# Mutations at the interface of a nanobody and a GIY-YIG domain-containing protein

The target was a GIY-YIG domain-containing protein from unclassified Candidatus Saccharibacteria.

Target sequence, possibly a single domain of the protein: MSLKAYFTSDQFYDMDGPHTSVEPLLKKSGVYLITTRHQDNTHKVIDVGESHNVHERVSSHDRSQEWQKHIADTLYVSTLYCNEQTRMIIEQQLRMFHKPPVGVR

Starting nanobody, numbered sequentially along the chain: QVQLVESGGGLVQAGGSLRLSCAASGSIDNFIALGWYRQAPGKQRELVAAIIGDVNTVYADSVKGRFTLSRDNAKNTVYLQMNSLKPEDTAVYYCNVELEEDYWGQGTQVTVSS

This is the structural model for those sequences.
Amino acid sequence: MSLKAYFTSDQFYDMDGPHTSVEPLLKKSGVYLITTRHQDNTHKVIDVGESHNVHERVSSHDRSQEWQKHIADTLYVSTLYCNEQTRMIIEQQLRMFHKPPVGVR
Amino acid sequence: QVQLVESGGGLVQAGGSLRLSCAASGSIDNFIALGWYRQAPGKQRELVAAIIGDVNTVYADSVKGRFTLSRDNAKNTVYLQMNSLKPEDTAVYYCNVELEEDYWGQGTQVTVSS
Repeated sequence: MSLKAYFTSDQFYDMDGPHTSVEPLLKKSGVYLITTRHQDNTHKVIDVGESHNVHERVSSHDRSQEWQKHIADTLYVSTLYCNEQTRMIIEQQLRMFHKPPVGVR
Repeated sequence: QVQLVESGGGLVQAGGSLRLSCAASGSIDNFIALGWYRQAPGKQRELVAAIIGDVNTVYADSVKGRFTLSRDNAKNTVYLQMNSLKPEDTAVYYCNVELEEDYWGQGTQVTVSS
């Protein structure tokens, strides 16, 4: 199962998901995407993040209340596992393109 | 397993050019990321240029317009063309391939004199 996360008008990364729970998430380095699904079956990006341990980061509730403010149907998480250097680059690209409502300005 | 061997480093005058090569011993066709990093003495290793997911080539701001990343798939080799070199480009340059595991070369020294 995959979600296409665009970083330009026609270029994307294939991410694992979308998942409605943290159970499928791995304790590995990577990028995560928090989305919600709208009535037209499209996903809108709520947050983009990166961590050395994606499972631990997403399971933390420090931003979950902010995510919930933007729900249409429910919260989904999608992941792309990669090393520290790559996760920093991908996270920045996705944030610049989607400008999610959660996170640093 | 993949082994990476860098070549092409050396001493060059400011304004000069070098081309770094990185030959891979195994298939890198399914890479997550492929490129070059550098480390100057007393500094952290930093990105120079990388191809990510075969769809996006990124460059550090300090090298944009001067450096070009390219591949020769038939030779399983990655190149970094470095033009208009500056003393601040002095560093050890490392080839990196990220597959399921992370692979690094031993590094090649680039020294730019004024």

All structures and binding outcomes reported here were predicted by computer, and none was measured.

## Design 1: D102Q

D102Q produced essentially unaltered predicted binding. Asp102, in the binder's CDR3, had formed a hydrogen bond with target Asn83, whereas the longer, neutral glutamine only grazed that residue. The binder also adopted a different pose, so the cost of losing the bond was hard to judge. The starting design remained the running best.

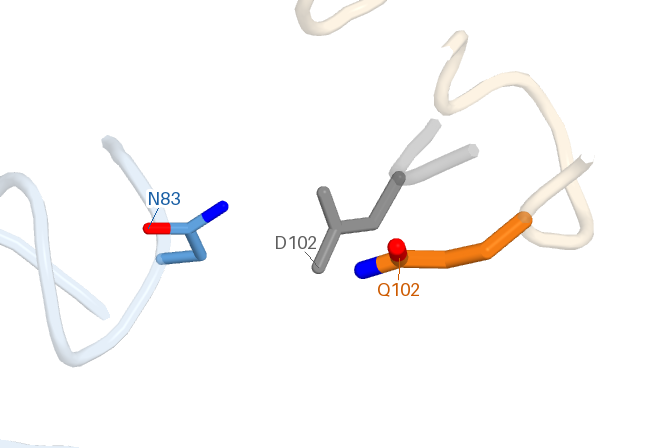
Close-up of D102Q near target Asn83, with the old side chain in gray, the new one in orange and target residues in blue. In every panel, a dashed line is a polar contact in that particular model; the discussion ignores those that don't recur across predictions.

## Design 2: I32R

I32R severely hurt predicted binding. Ile32, in CDR1, had made only glancing contact with target Tyr81, Cys82 and Thr86, and with arginine there no reliable pose emerged. The bulky, charged guanidinium group may have been difficult to accommodate, although no contacts were available to confirm this. The mutation was discarded.

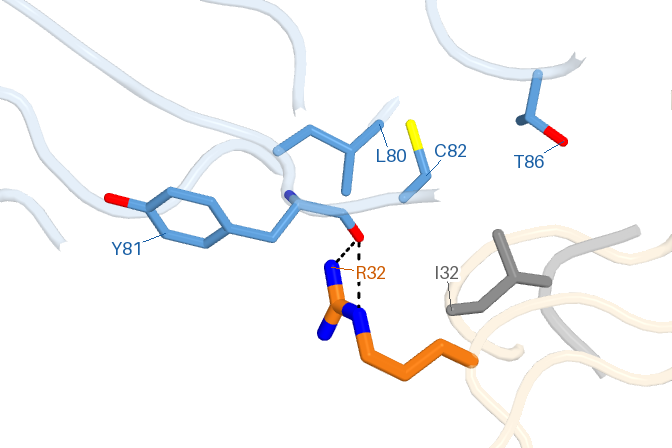
Close-up of I32R with target Leu80, Tyr81, Cys82 and Thr86.

## Design 3: I32L

I32L left the binder on par with the running best in predicted binding. Leucine packed against target Cys82 and Thr86, which isoleucine had merely brushed. Elsewhere, framework Leu47 lost contact with target Ile89, and the backbone of binder Val55 lost its hydrogen bond to target Gln11. The local gain and these losses may have cancelled, and Ile32 was retained.

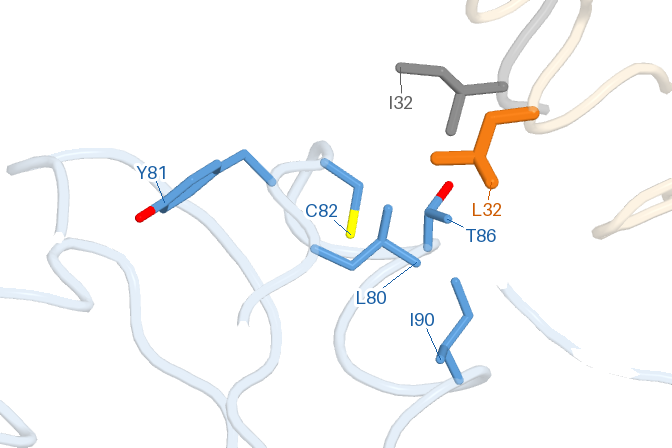
Close-up of I32L with target Leu80, Tyr81, Cys82, Thr86 and Ile90.

## Design 4: N56S and V58T

Following N56S and V58T, both in CDR2, the binder was expected to bind about as tightly as the running best. Ser56 kept the asparagine's packing on target Phe7 but hydrogen-bonded to target Tyr13 instead of Gln93, and binder Val55 gained contact with Tyr13. Thr58 rested on target Ile89 as valine had, though with a hydroxyl in place of a methyl group. The neutral result could have concealed opposing effects, and the pair was not carried forward.

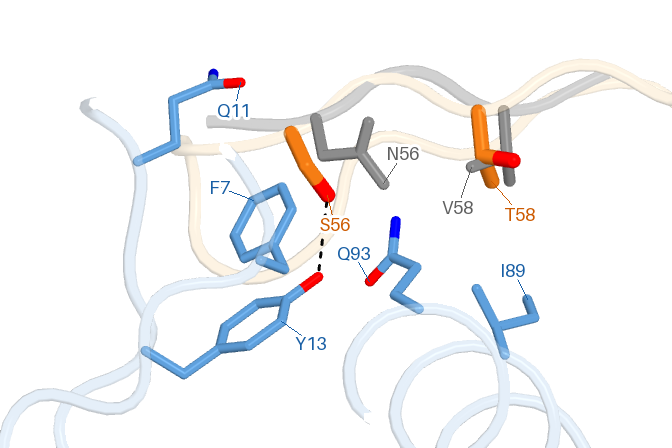
Close-up of N56S and V58T with target Phe7, Gln11, Tyr13, Ile89 and Gln93.

## Design 5: E98D

As for E98D, the binder ended up with about the same modelled binding as before. Glu98, in CDR3, had packed on target Asn83 and hydrogen-bonded to its backbone and side chain, as well as to target Thr86. Aspartate preserved all of this and also touched target Cys82, suggesting that either length of side chain could deliver the carboxylate. Binder Ile32 and Val55 gained packing on target Cys82 and Gln11, respectively, while binder Leu47 left target Ile89. Glu98 was kept.

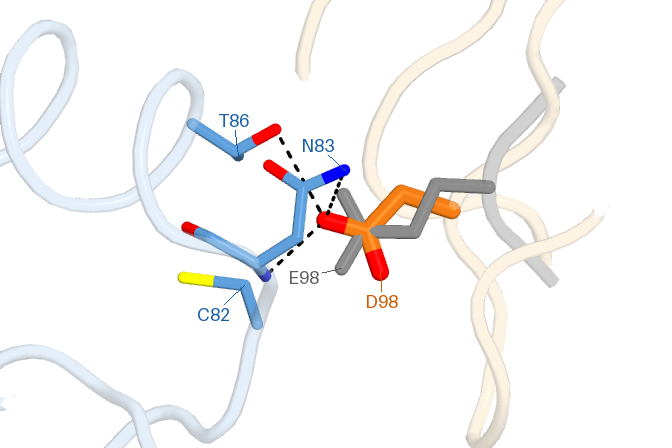
Close-up of E98D with target Cys82, Asn83 and Thr86.

## Design 6: V55L

V55L was predicted to be a neutral change. The backbone of Val55, in CDR2, had hydrogen-bonded to target Gln11, whereas leucine made no persistent contact with the target. That bond therefore appeared to contribute little at this stage, and the running best was unchanged.

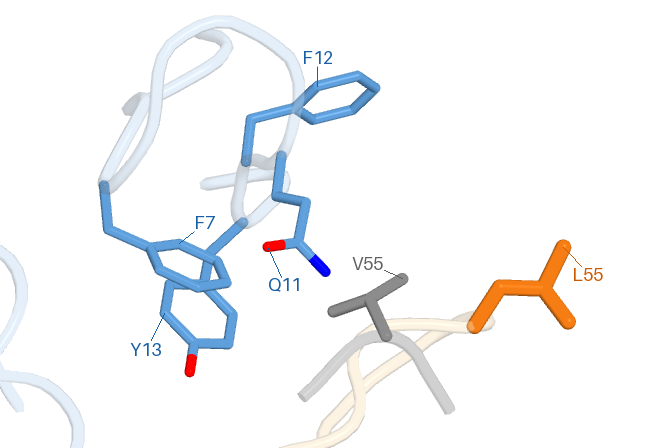
Close-up of V55L with target Phe7, Gln11, Phe12 and Tyr13.

## Design 7: D102N

D102N produced no appreciable change in computed binding. Asparagine, similar in shape to aspartate but uncharged, retained the hydrogen bond to target Asn83, so that bond did not seem to require a charge. Other contacts were redistributed. Framework Tyr37 traded packing on target Gln85 for a hydrogen bond to Asn83, and framework Leu47 moved from target Ile89 to Gln85. Binder Ile32 reached target Leu80, while binder Ile52 lost target Tyr13. The mutation was not adopted.

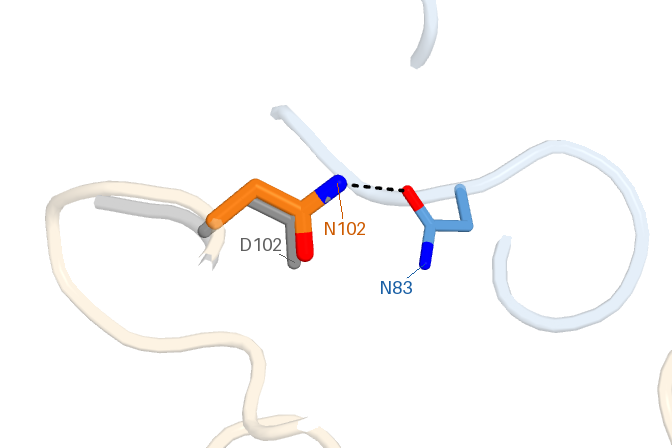
Close-up of D102N near target Asn83, with the earlier binder superimposed on the new pose.

## Design 8: V58N

V58N hurt predicted binding. Like valine, asparagine at this CDR2 position packed on target Ile89, so the contacts alone did not explain the decline. A polar amide was plausibly a poorer partner for the hydrocarbon side chain of isoleucine, since it would shed water without gaining a hydrogen bond. Val58 stayed.

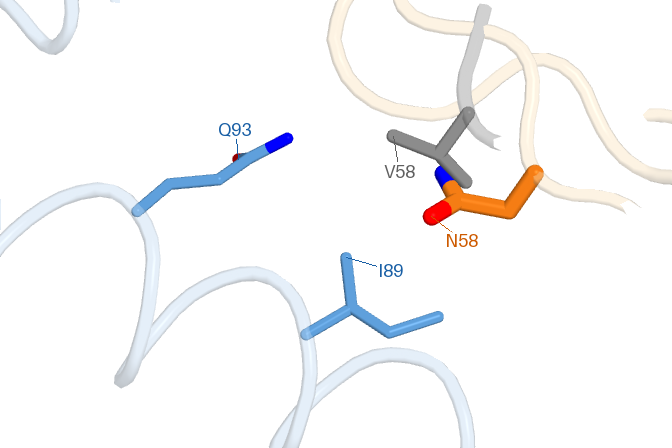
Close-up of V58N with target Ile89 and Gln93.

## Design 9: N56S

In terms of predicted binding, N56S alone made the binder far superior to the running best. Serine preserved both the packing on target Phe7 and the hydrogen bond to target Gln93. Binder Val55 gained packing on target Tyr13, and framework Leu47 shifted from target Ile89 to Gln85. The smaller side chain may have allowed CDR2 to settle closer to the target while still supplying a polar group. By comparison, V58T had probably masked this benefit in design 4. The N56S design became the running best.

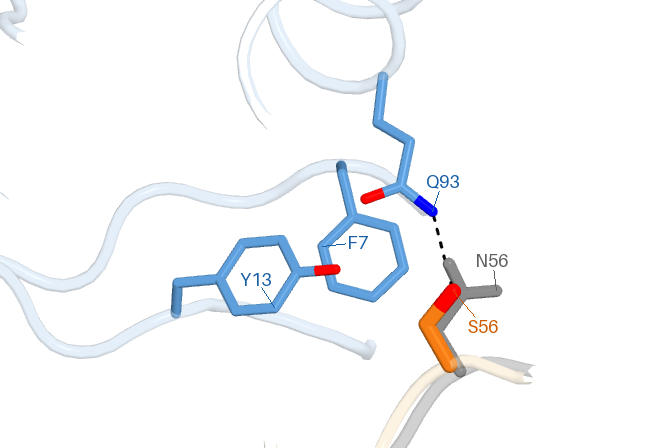
Close-up of N56S with target Phe7, Tyr13 and Gln93.

## Design 10: G53F

Following G53F, the binder was predicted to bind more tightly. Gly53, in CDR2, had made no lasting contact, whereas phenylalanine packed against target Tyr13, Leu80 and Ile90. Its ring presumably covered a hydrophobic patch, formed by strand and helix residues, that glycine had left unoccupied. Binder Ser56 also gained a hydrogen bond to Tyr13, and framework Leu47 returned from target Gln85 to Ile89. G53F joined N56S in the running best.

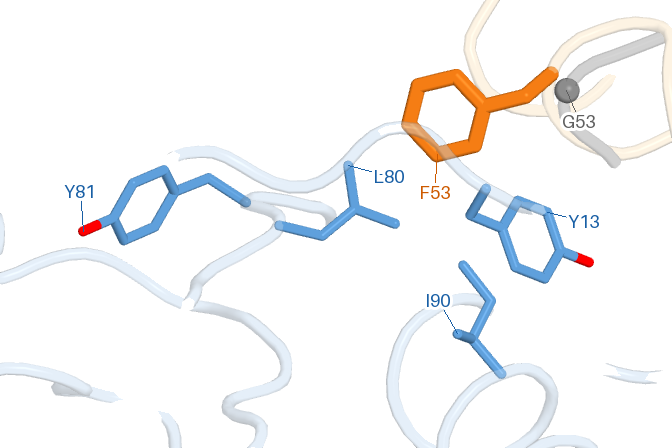
Close-up of G53F with target Tyr13, Leu80, Tyr81 and Ile90.

## Design 11: I52W and F53W

With I52W and F53W together, the binder ended up with far worse modelled binding. In CDR2, Ile52 had packed on target Tyr13, Ile89 and Ile90, and Phe53 on Tyr13, Leu80 and Ile90. The double mutant yielded no dependable pose. Adjacent indole rings may have overfilled this shared surface, though neither mutation could be blamed individually. Both were rejected.

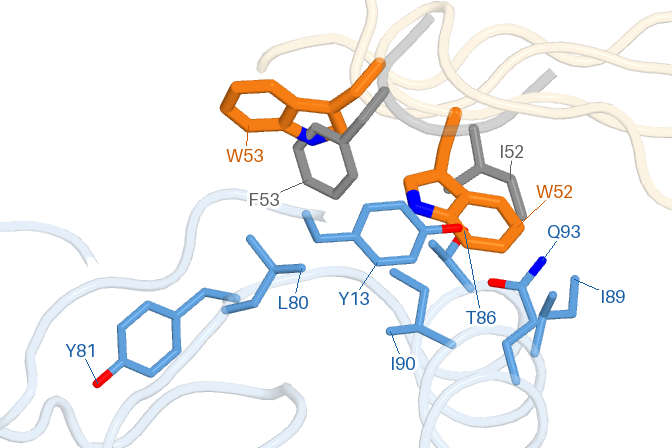
Close-up of I52W and F53W, superimposed on the earlier design's pose, with target Tyr13, Leu80, Tyr81, Thr86, Ile89, Ile90 and Gln93.

## Design 12: I32K and I52L

The combination of I32K and I52L was predicted to give a better binder. Where Ile32 had only skimmed the target, lysine packed on target Tyr81 and Cys82 and hydrogen-bonded to the Tyr81 backbone. Its slender chain and compact amino group may have fitted where arginine's broader head, with the same charge, had not. Leu52 kept contact with target Ile89 but gave up Tyr13 and Ile90.

Elsewhere, binder Phe53 gained packing on target Cys82, Glu100 in CDR3 formed a salt bridge with target Lys28, and framework Leu47 lost target Ile89. Neither mutation was tested alone, so the credit belonged to the pair, and both entered the running best.

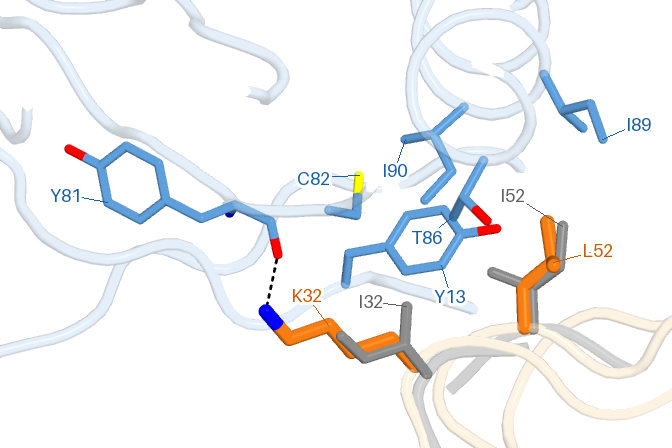
Close-up of I32K and I52L with target Tyr13, Tyr81, Cys82, Thr86, Ile89 and Ile90.

## Design 13: L52S

L52S produced much weaker predicted binding. Serine still touched target Ile89, but the binder took up a different pose. A small polar residue probably could not replace the hydrophobic bulk with which leucine or isoleucine had supported CDR2 against the target helix. Leu52 was retained.

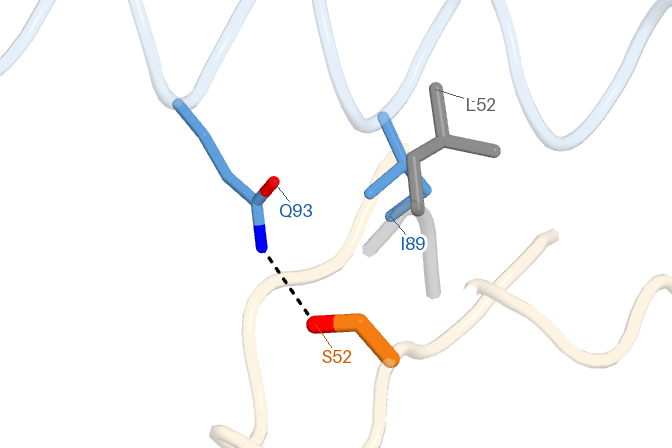
Close-up of L52S with target Ile89 and Gln93, with the earlier binder superimposed on the new pose.

## Design 14: V58Q

V58Q hurt computed binding. Glutamine maintained valine's contact with target Ile89 and added a hydrogen bond to target Gln93. However, binder Lys32 no longer packed on target Tyr81, and the salt bridge between binder Glu100 and target Lys28 disappeared. Together with V58N, this suggested that Ile89 preferred a nonpolar partner even when an amide could find a hydrogen bond. The mutation was dropped.

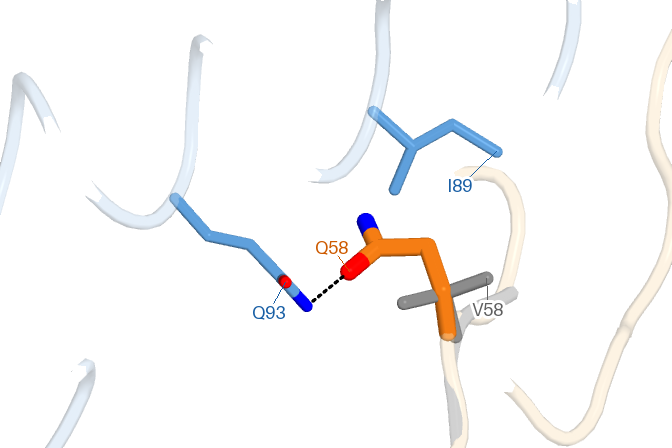
Close-up of V58Q with target Ile89 and Gln93.

## Design 15: D102S

D102S made the binder inferior to the running best in predicted binding. Serine hydrogen-bonded to target Asn83 as aspartate had, so the contacts did not account for the loss. Charge alone was an unconvincing explanation, because neutral asparagine and glutamine had been tolerated, albeit in the starting design. Asp102 was kept.

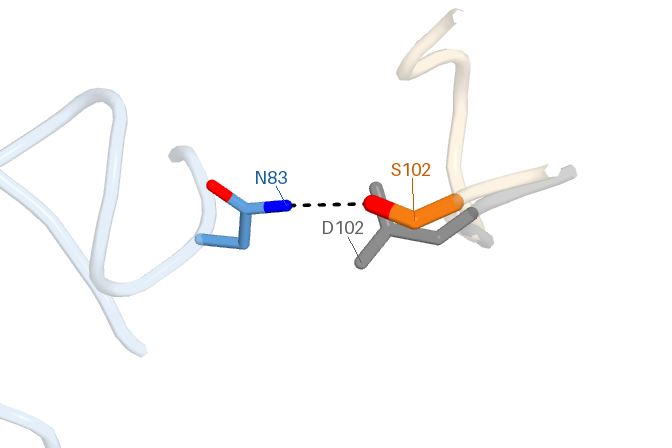
Close-up of D102S near target Asn83.

## Design 16: V55T and S56G

Following V55T and S56G, the binder was expected to bind less tightly. Thr55 preserved valine's packing on target Phe7 and Tyr13 but lacked the backbone hydrogen bond to target Gln11. Gly56 only brushed Gln11, forfeiting serine's packing on Phe7 and Tyr13 and its hydrogen bonds to Tyr13 and target Gln93.

Binder Leu47 and Leu52 gained contact with target Ile89 and Tyr13, respectively, but the packing of binder Lys32 on target Tyr81 and the salt bridge to target Lys28 were lost. Removal of the serine side chain was a plausible cause of the decline, although the mutations were not separated. Neither was kept.

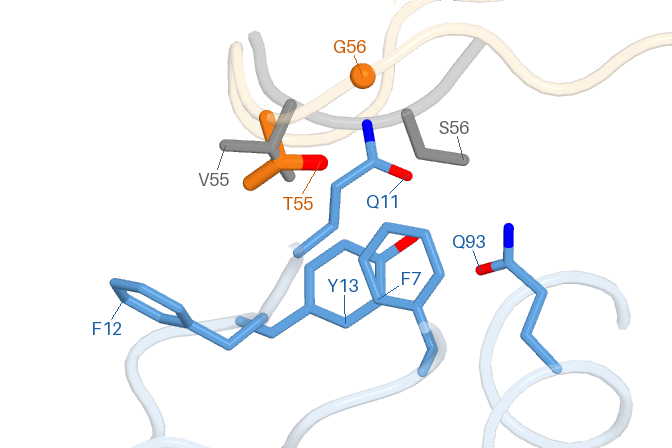
Close-up of V55T and S56G with target Phe7, Gln11, Phe12, Tyr13 and Gln93.

## The final design and the preferences of the target

Design 12 was the best overall, carrying I32K, I52L, G53F and N56S. Its interface was modelled with confidence, and its predicted binding was far better than that of the starting nanobody.

Final sequence: QVQLVESGGGLVQAGGSLRLSCAASGSIDNFKALGWYRQAPGKQRELVAAILFDVSTVYADSVKGRFTLSRDNAKNTVYLQMNSLKPEDTAVYYCNVELEEDYWGQGTQVTVSS

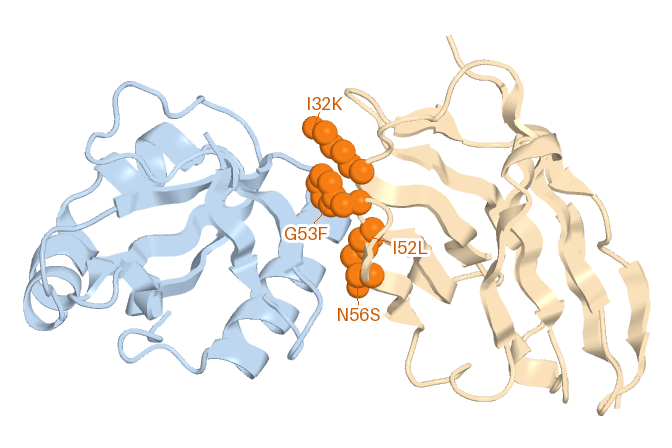
The final complex, with the target in pale blue, the binder in pale orange and the side chains that differ from the start as orange spheres.

The predictions favored a hydrophobic core centered on CDR2. This comprised a medium-sized aliphatic residue at binder position 52 and valine at 58, both against target Ile89, with phenylalanine at 53 covering target Tyr13, Leu80, Cys82 and Ile90. Beside this core, a small hydrogen-bonding serine at 56 suited target Phe7, Tyr13 and Gln93, with binder Val55 packing alongside.

Around the core, the favored design placed Lys32, introduced together with Leu52, against the backbone of target Tyr81, and framework Tyr37 against target Gln85. In CDR3, a carboxylate of either length at 98 engaged target Asn83 and Thr86, Glu100 paired with target Lys28, and aspartate or asparagine at 102 bonded to Asn83.

The predictions disfavored arginine at binder position 32, serine at 52 or 102, amides at 58, paired tryptophans at 52 and 53, and threonine at 55 combined with glycine at 56. Keeping or adding a hydrogen bond did not by itself ensure good predicted binding, which appeared to depend on matching the size and polarity of each side chain to the target surface it faced.